Researcher: This site mixes acidic side chains with hydrophobic patches and glycine-rich strands, so a binder has to cover greasy surface without stranding charges away from water. The target is a lipocalin-like domain-containing protein from Reichenbachiella.

Its sequence is: MKKLNSKVKYTVLGLIAILVAVSMSSCDDETELEVKLFIEGTWNATSVTGGVSDDDGDGVSGTDEDPDWSITFNDDSYTVDGDAIIEGNGSYTVDGDKITLDPENGSPTSWKVEDINADYMRASYTDEGDDGSATIEIEFDKQ

The starting minibinder, 64 residues long, is: MEEYNRSKFNIEVNKDGEIKRYLAYIYRINGKYRLELYDEDDDELKEVFEGTLVEAFVKLFRGR

Computed backbone of the complex, before any changes:
């Protein structure tokens, strides 16, 4: 008895609850939506920092404070212009705070979005091996 | 030709308490990283390495 009535009654309440639930949902869904909201467009690289360290704390670090390249995200695709440390063109996906770049000619890389807003993004990539780990961090300004 | 628009990286290698400094270009082509190493004085290209990111930086750490 109540199940039949609840289908009709809860259709209208379901629409209202969806609006409220979007406001109250988990951070993972909201974070992914924010990345997708801001990521589209063209980003000029402004800083690239890379490094590797071993278990003893020895290592290599390098910084380029005047890179001359950009990356453009549009729908499911990205393109790269200039002499970038990121290979493109290709497709991308967003999963939470991570962007996976899948170039047409190359191997996928997964980048963590450390910070993003309408004007700025900072992202990092870490690769771990037997001899240590390698990290690249890139800062961008939106064009 | 626009071959001069490559960014240079300031590299520090810290090994056994000794710091050595280099200039390098590091960029990705054909699914691999390419590292072009120059002397501290930025004279001539000393070495080119191509490989994964870990291989490129480990090569710098270990030398040739």
């Amino acid at each position: 008895m109540k199940k039949l009535n609840s289908k009709v009654k809860y259709t209208v309440l379901g629409l209202i609850a969806i609006l409220v639930a979007v406001s109250m949902s988990s951070c993972d869904d909201e974070t992914e939506l924010e990345v997708k909201l801001f990521i589209e467009g063209t980003w000029n690289a402004t800083s690239v920092t890379g490094g590797v360290s071993d278990d003893d704390g020895d290592g290599v670090s390098g910084t380029d404070e005047d890179p001359d390249w950009s990356i453009t995200f549009n729908d499911d695709s990205y393109t790269v212009d200039g002499d970038a440390i990121i290979e493109g063109n290709g497709s991308y996906t967003v999963d939470g705070d991570k962007i996976t770049l899948d170039p047409e000619n190359g191997s996928p890389t997964s980048w963590k979005v450390e910070d993003i807003n309408a004007d700025y993004m900072r992202a990092s990539y870490t690769d771990e091996g037997d001899d240590g780990s390698a990290t690249i961090e890139i800062e961008f300004d939106k064009q | 030709m626009e071959e001069y628009n490559r960014s240079k990286f300031n590299i520090e290698v810290n090994k056994d308490g000794e710091i050595k400094r280099y200039l390098a270009y590091i960029y990705r082509i054909n699914g691999k990283y390419r590292l072009e190493l120059y002397d501290e004085d930025d004279d001539e290209l000393k070495e080119v390495f191509e490989g994964t990111l870990v291989e490129a930086f480990v090569k710098l750490f270990r030398g040739r």

How do they meet?

Modeller: The binder's first strand pairs with the target's backbone at G59, S61 and T63. Its second strand lies by the target loop from A84 to E87, and its helix covers target residues including V52, Y125, A134 and I136. Every structure and binding effect here is computed, not measured.

Researcher: Does the first trial, binder mutation F9Y, gain or lose affinity?

Modeller: It is predicted to lose affinity. F9 rests against the target's V48, T63 and D64, and with tyrosine there is no reliable pose. The added hydroxyl may lack room or a hydrogen-bond partner.

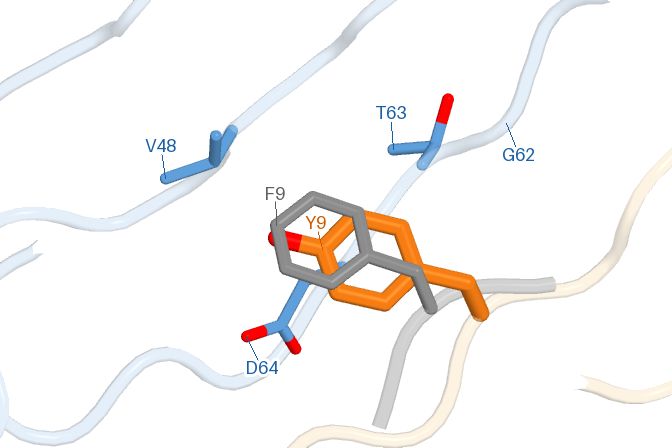
F9Y beside target V48, G62, T63 and D64, with the old side chain gray, the new one orange and the target's residues blue. The close-ups each come from a single predicted structure, whose polar contacts are dashed; some don't hold up in repeat predictions, and the text doesn't count them.

Researcher: How does R28F alter recognition of the target?

Modeller: Predicted recognition is about unchanged. Arginine makes a salt bridge with target E87, touches I85 and hydrogen-bonds to the backbones of A84 and S107. Phenylalanine only leans on E87, and the binder's N30 and G31 lose their bonds to that residue. New packing elsewhere, such as binder R6 on target D83, may compensate. R28 stays for now.

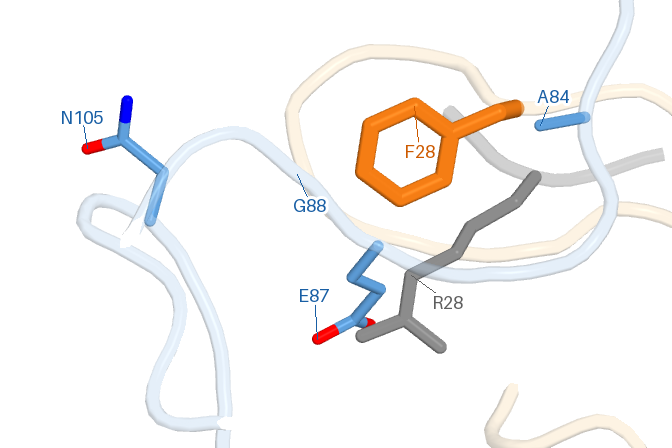
R28F near target A84, E87, G88 and N105, with the old binder laid onto the new pose.

Researcher: Is the binder worse after L53W than the running best?

Modeller: Yes, it is predicted to bind worse. L53, on the helix, nestles among target Y125, D127, A134 and I136. The variant has no trustworthy pose, and I suspect tryptophan is too large for that space.

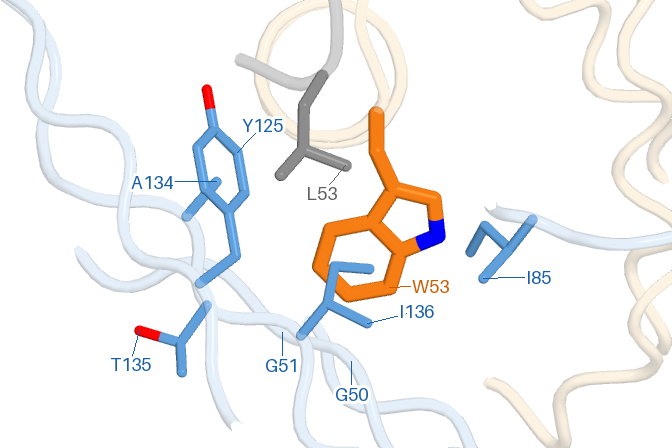
L53W laid onto the earlier pose, among target residues including Y125, A134 and I136.

Researcher: What happens to affinity with I29V and F57R together?

Modeller: Predicted affinity falls. I29 only grazes target E87, while F57 covers target G50, G51 and V52, and the variant cannot be placed with confidence. Glycines leave a flat surface suited to a ring, so a charge there is the likelier problem, but this trial doesn't separate the mutations.

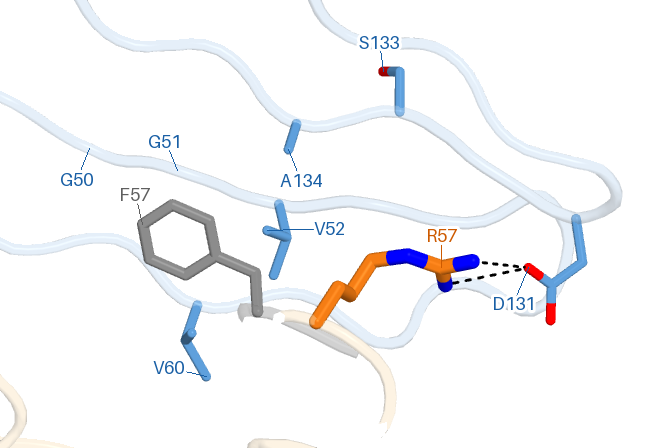
F57R near target G50, G51, V52, V60 and A134.

Researcher: And how does R28K affect recognition?

Modeller: Recognition worsens in the prediction, and the pose becomes uncertain. Lysine keeps the charge but may not reproduce arginine's simultaneous bonds to target E87 and S107. Since phenylalanine is tolerated, a broad, flat side chain may matter more here than charge.

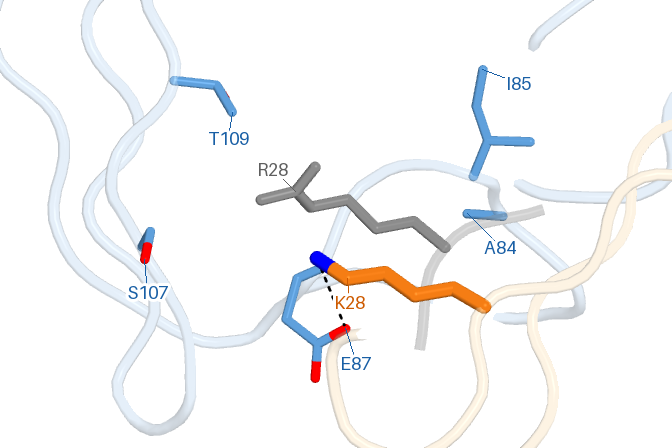
R28K near target A84, I85, E87, S107 and T109.

Researcher: Does K15N make a worse binder?

Modeller: No, it is expected to bind about the same, though without a dependable pose that is tentative. K15 hardly reaches target D58, so there may be little to lose. The starting design remains the running best.

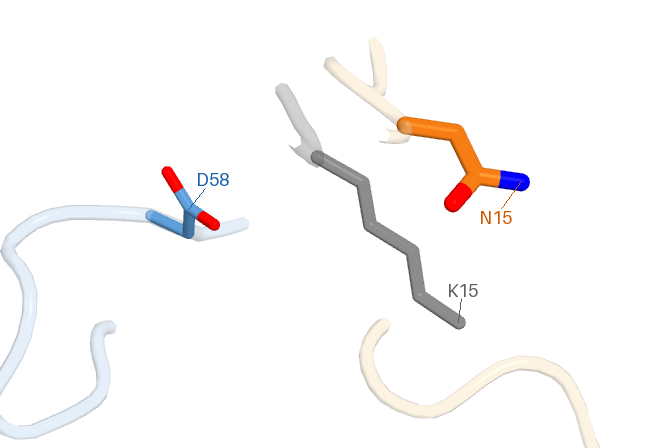
K15N laid onto the earlier pose, beside target D58.

Researcher: Does combining R28Y and Y33W gain or lose affinity?

Modeller: It gains a great deal of predicted affinity. Y28 gives up the salt bridge to target E87, lies against S107 and T109, and pairs its backbone with I85 instead of A84. Where Y33 touched target I85, W33 reaches W111, Y125 and I136. The binder's F9 and Y27 now meet I85 and its R6 meets D83, while V13 and G31 lose contacts. Better burial of hydrophobic surface is a plausible reason, but neither mutation can take the credit alone. Both carry forward.

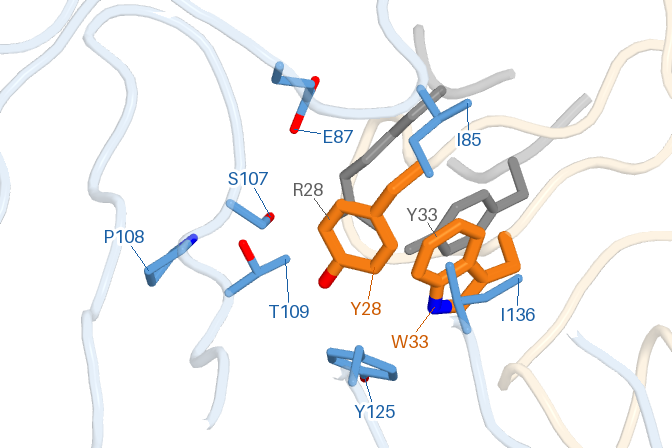
R28Y and Y33W with target residues including I85, S107, T109, Y125 and I136.

Researcher: What does K46L do to recognition?

Modeller: Modelled recognition improves. Neither side chain, on the binder's fourth strand, has a lasting contact with the target, and the only interface change is a lost hydrogen bond from binder S7 to the backbone of target D66. The contacts don't explain the gain. K46L joins the running best.

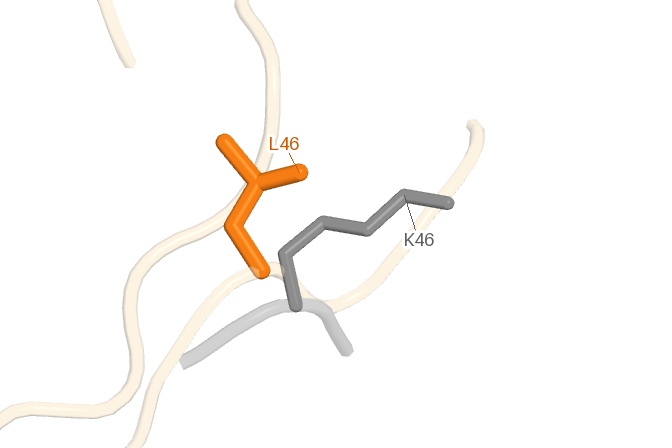
K46L, with no target residue close enough to be drawn.

Researcher: Is the binder worse with V54Y?

Modeller: Yes, it is predicted to bind far worse. V54 sits against target D127, G132 and A134. Tyrosine keeps those contacts, adds V52, G129 and S133, and hydrogen-bonds to the backbone of G132. But the binder's N10 and E12 lose their backbone pairing with target T63 and S61, and F9 leaves I85. In this design, accommodating the ring seems to come at the expense of the paired strand.

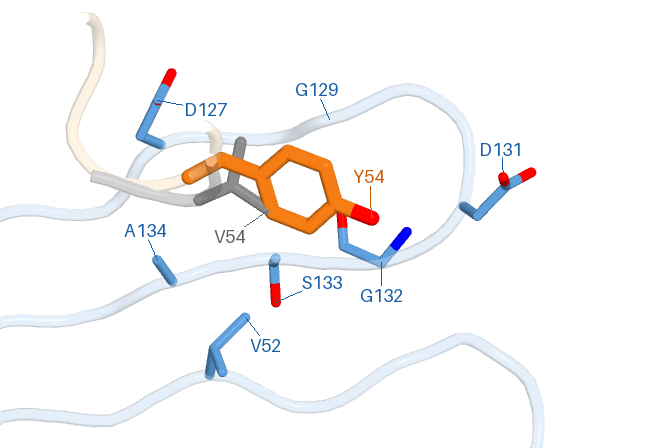
V54Y among target V52, D127, G129, G132, S133 and A134.

Researcher: Which way does affinity move with L53F plus V54T?

Modeller: Sharply down, in the prediction. L53 contacts target Y125, D127, A134, T135 and I136, whereas F53 retains only I136. T54 touches only D127, and both positions lose their backbone bonds to it. Binder F57 also comes off target A134 and I136. The helix appears to be unseated, though I can't assign that to either mutation.

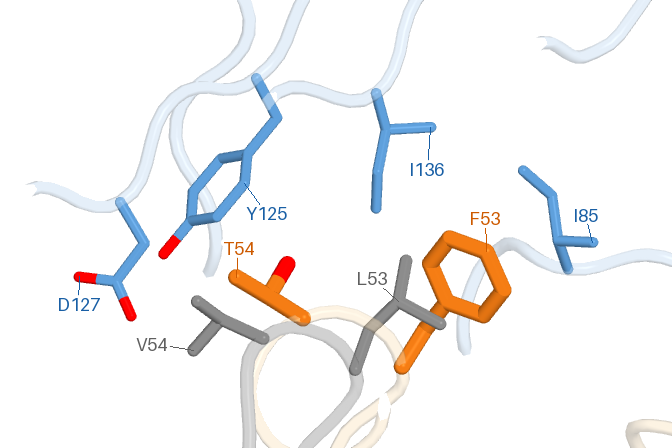
L53F and V54T near target I85, Y125, D127 and I136, with the old binder laid onto the new pose.

Researcher: How does F61L change recognition?

Modeller: Recognition is predicted to improve. F61, near the end of the helix, touches target V52, D58, G59 and V60, and leucine keeps just G59 and V60. The smaller side chain may fit more comfortably beside the paired strands, though the contacts alone don't show why. F61L carries forward.

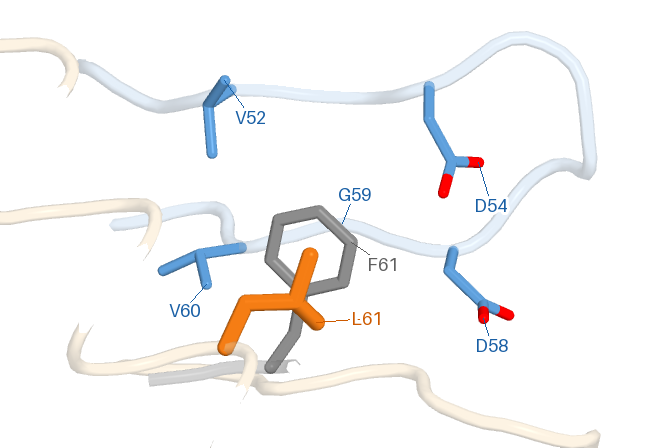
F61L near target V52, D54, D58, G59 and V60.

Researcher: Do I29R and V54Y together bind worse than the running best?

Modeller: No, computed binding is about the same. Where I29 brushes target E87, arginine packs against it and hydrogen-bonds to the backbones of A84, I85 and I86. Y54 again spreads across the target's D127 to A134 stretch, now bonding to the backbone of D131, while binder V58 loses touch with D131. The strand pairing survives this time, so tyrosine's cost appears to depend on context. R29, L61 or both could make the difference. Neither new mutation is kept.

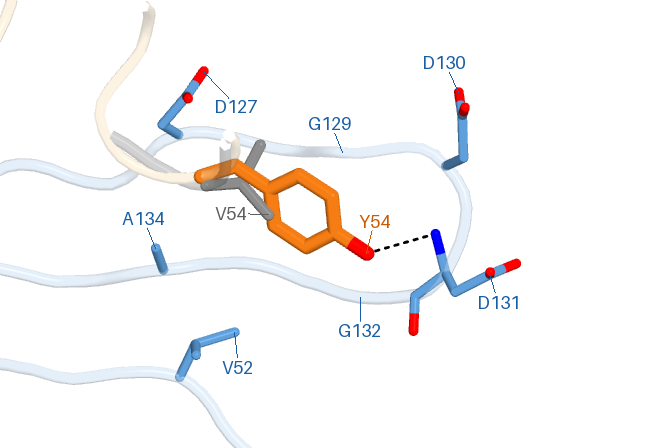
V54Y near target V52, D127, G129, D131, G132 and A134.

Researcher: Is affinity gained or lost with N10T and Y27A?

Modeller: Lost, according to the prediction. T10 keeps the backbone bond that N10 makes with target T63. Alanine at 27 scarcely reaches target I85, which the tyrosine covers, and binder W33 loses contact with target W111. That points toward the missing ring, although the two mutations aren't separated.

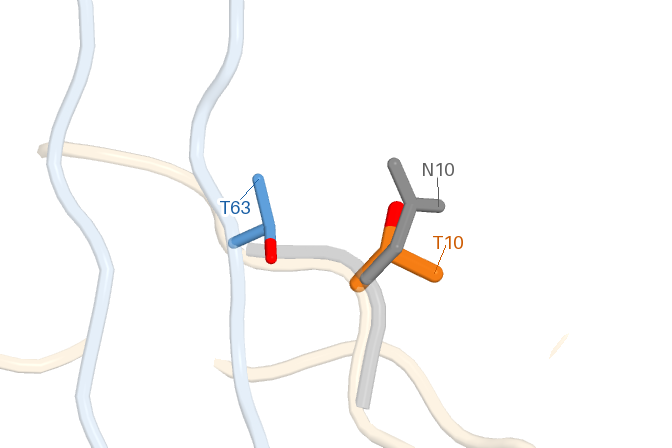
N10T beside target T63.

Researcher: Does D16N alter recognition?

Modeller: Predicted recognition is essentially unchanged. D16, in a binder loop, sits close to the like charge of target D58. Asparagine removes that pairing of charges and keeps the backbone hydrogen bond, so the repulsion is probably mild, perhaps screened by water. D16 stays.

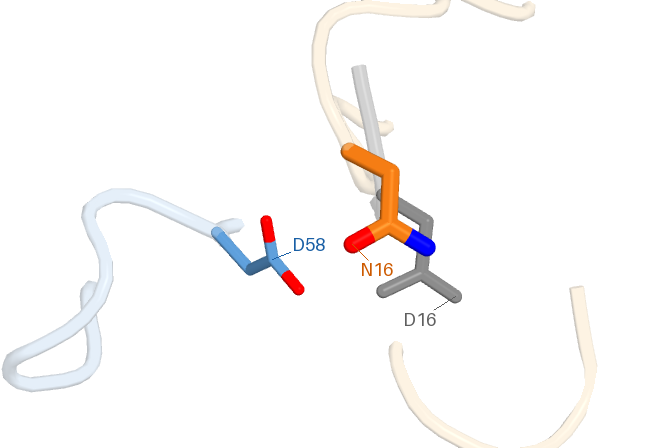
D16N beside target D58.

Researcher: Is I29R by itself worse than the running best?

Modeller: No, it is expected to bind about equally well. Like isoleucine, arginine only skims target E87, and the backbone bonds it makes in the Y54 variant don't appear. A nearby opposite charge evidently doesn't guarantee a salt bridge. I29 stays.

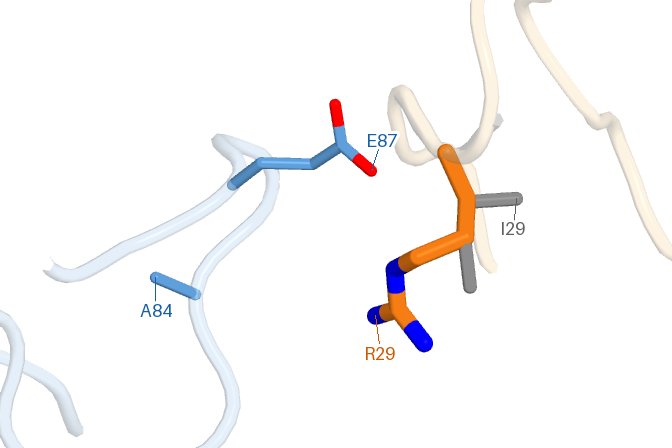
I29R near target A84 and E87.

Researcher: Does R6A gain or lose affinity?

Modeller: It loses predicted affinity. R6 reaches from a binder loop to lie against target D83, which alanine can barely touch. Both the arginine's length and its charge could help beside that acid, so R6 stays.

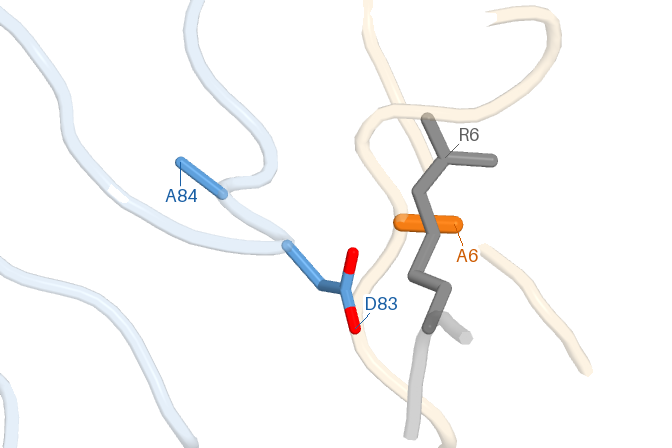
R6A near target D83 and A84, with the old binder laid onto the new pose.

Researcher: How does I29V alone affect recognition?

Modeller: Modelled recognition is about the same, and the mutation isn't kept. Both side chains make only glancing contact with target E87. That strengthens the suspicion that F57R causes the loss in the earlier pair, although the background design differs.

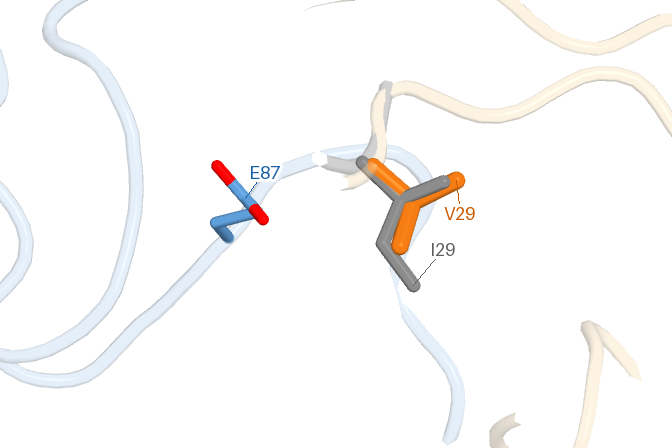
I29V beside target E87.

Researcher: Which design is best overall?

Modeller: The one carrying R28Y, Y33W, K46L and F61L. It is predicted to bind far better than the start, with a confidently modelled interface.

Its sequence is: MEEYNRSKFNIEVNKDGEIKRYLAYIYYINGKWRLELYDEDDDELLEVFEGTLVEAFVKLLRGR

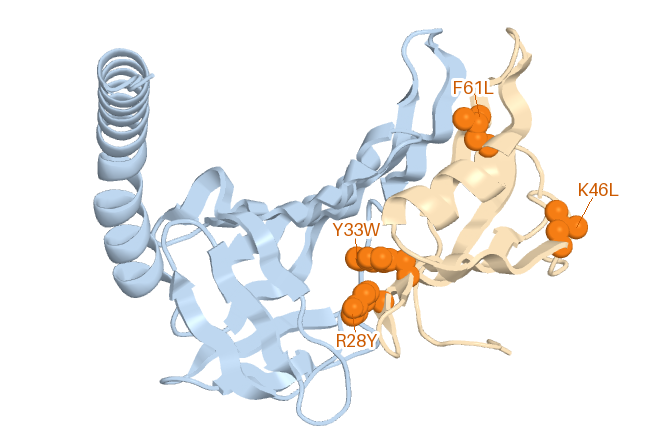
The final complex, with the target pale blue, the binder pale orange and the side chains that differ from the start as orange spheres.

Researcher: So what does this target want from a binder?

Modeller: The predictions favor an intact backbone pairing of binder positions 10, 12 and 14 with target T63, S61 and G59, flanked by hydrophobic packing. On the binder's strands, that means phenylalanine at 9 against target V48 and I85, probably an aromatic at 27 against I85, and the pair Y28 and W33, reaching target S107 and T109 and the W111, Y125 and I136 patch respectively.

On the helix, they favor compact aliphatic residues at 53 and 54 against target D127 and A134, phenylalanine at 57 over G50 to V52, and leucine at 61 by V60. Binder R6 is worth keeping beside target D83, and R62 retains a salt bridge to target D131, though no trial tests it. Leucine at 46 helps for reasons the interface doesn't reveal, while the substitutions at 15, 16 and 29 make little difference on their own.

The predictions argue against tyrosine at 9, lysine at 28, alanine at 6, large rings at 53 and probably a charge at 57. Tyrosine at 54 is neutral at best. Despite the target's many acids, well-fitted nonpolar contact generally fares better than added positive charge.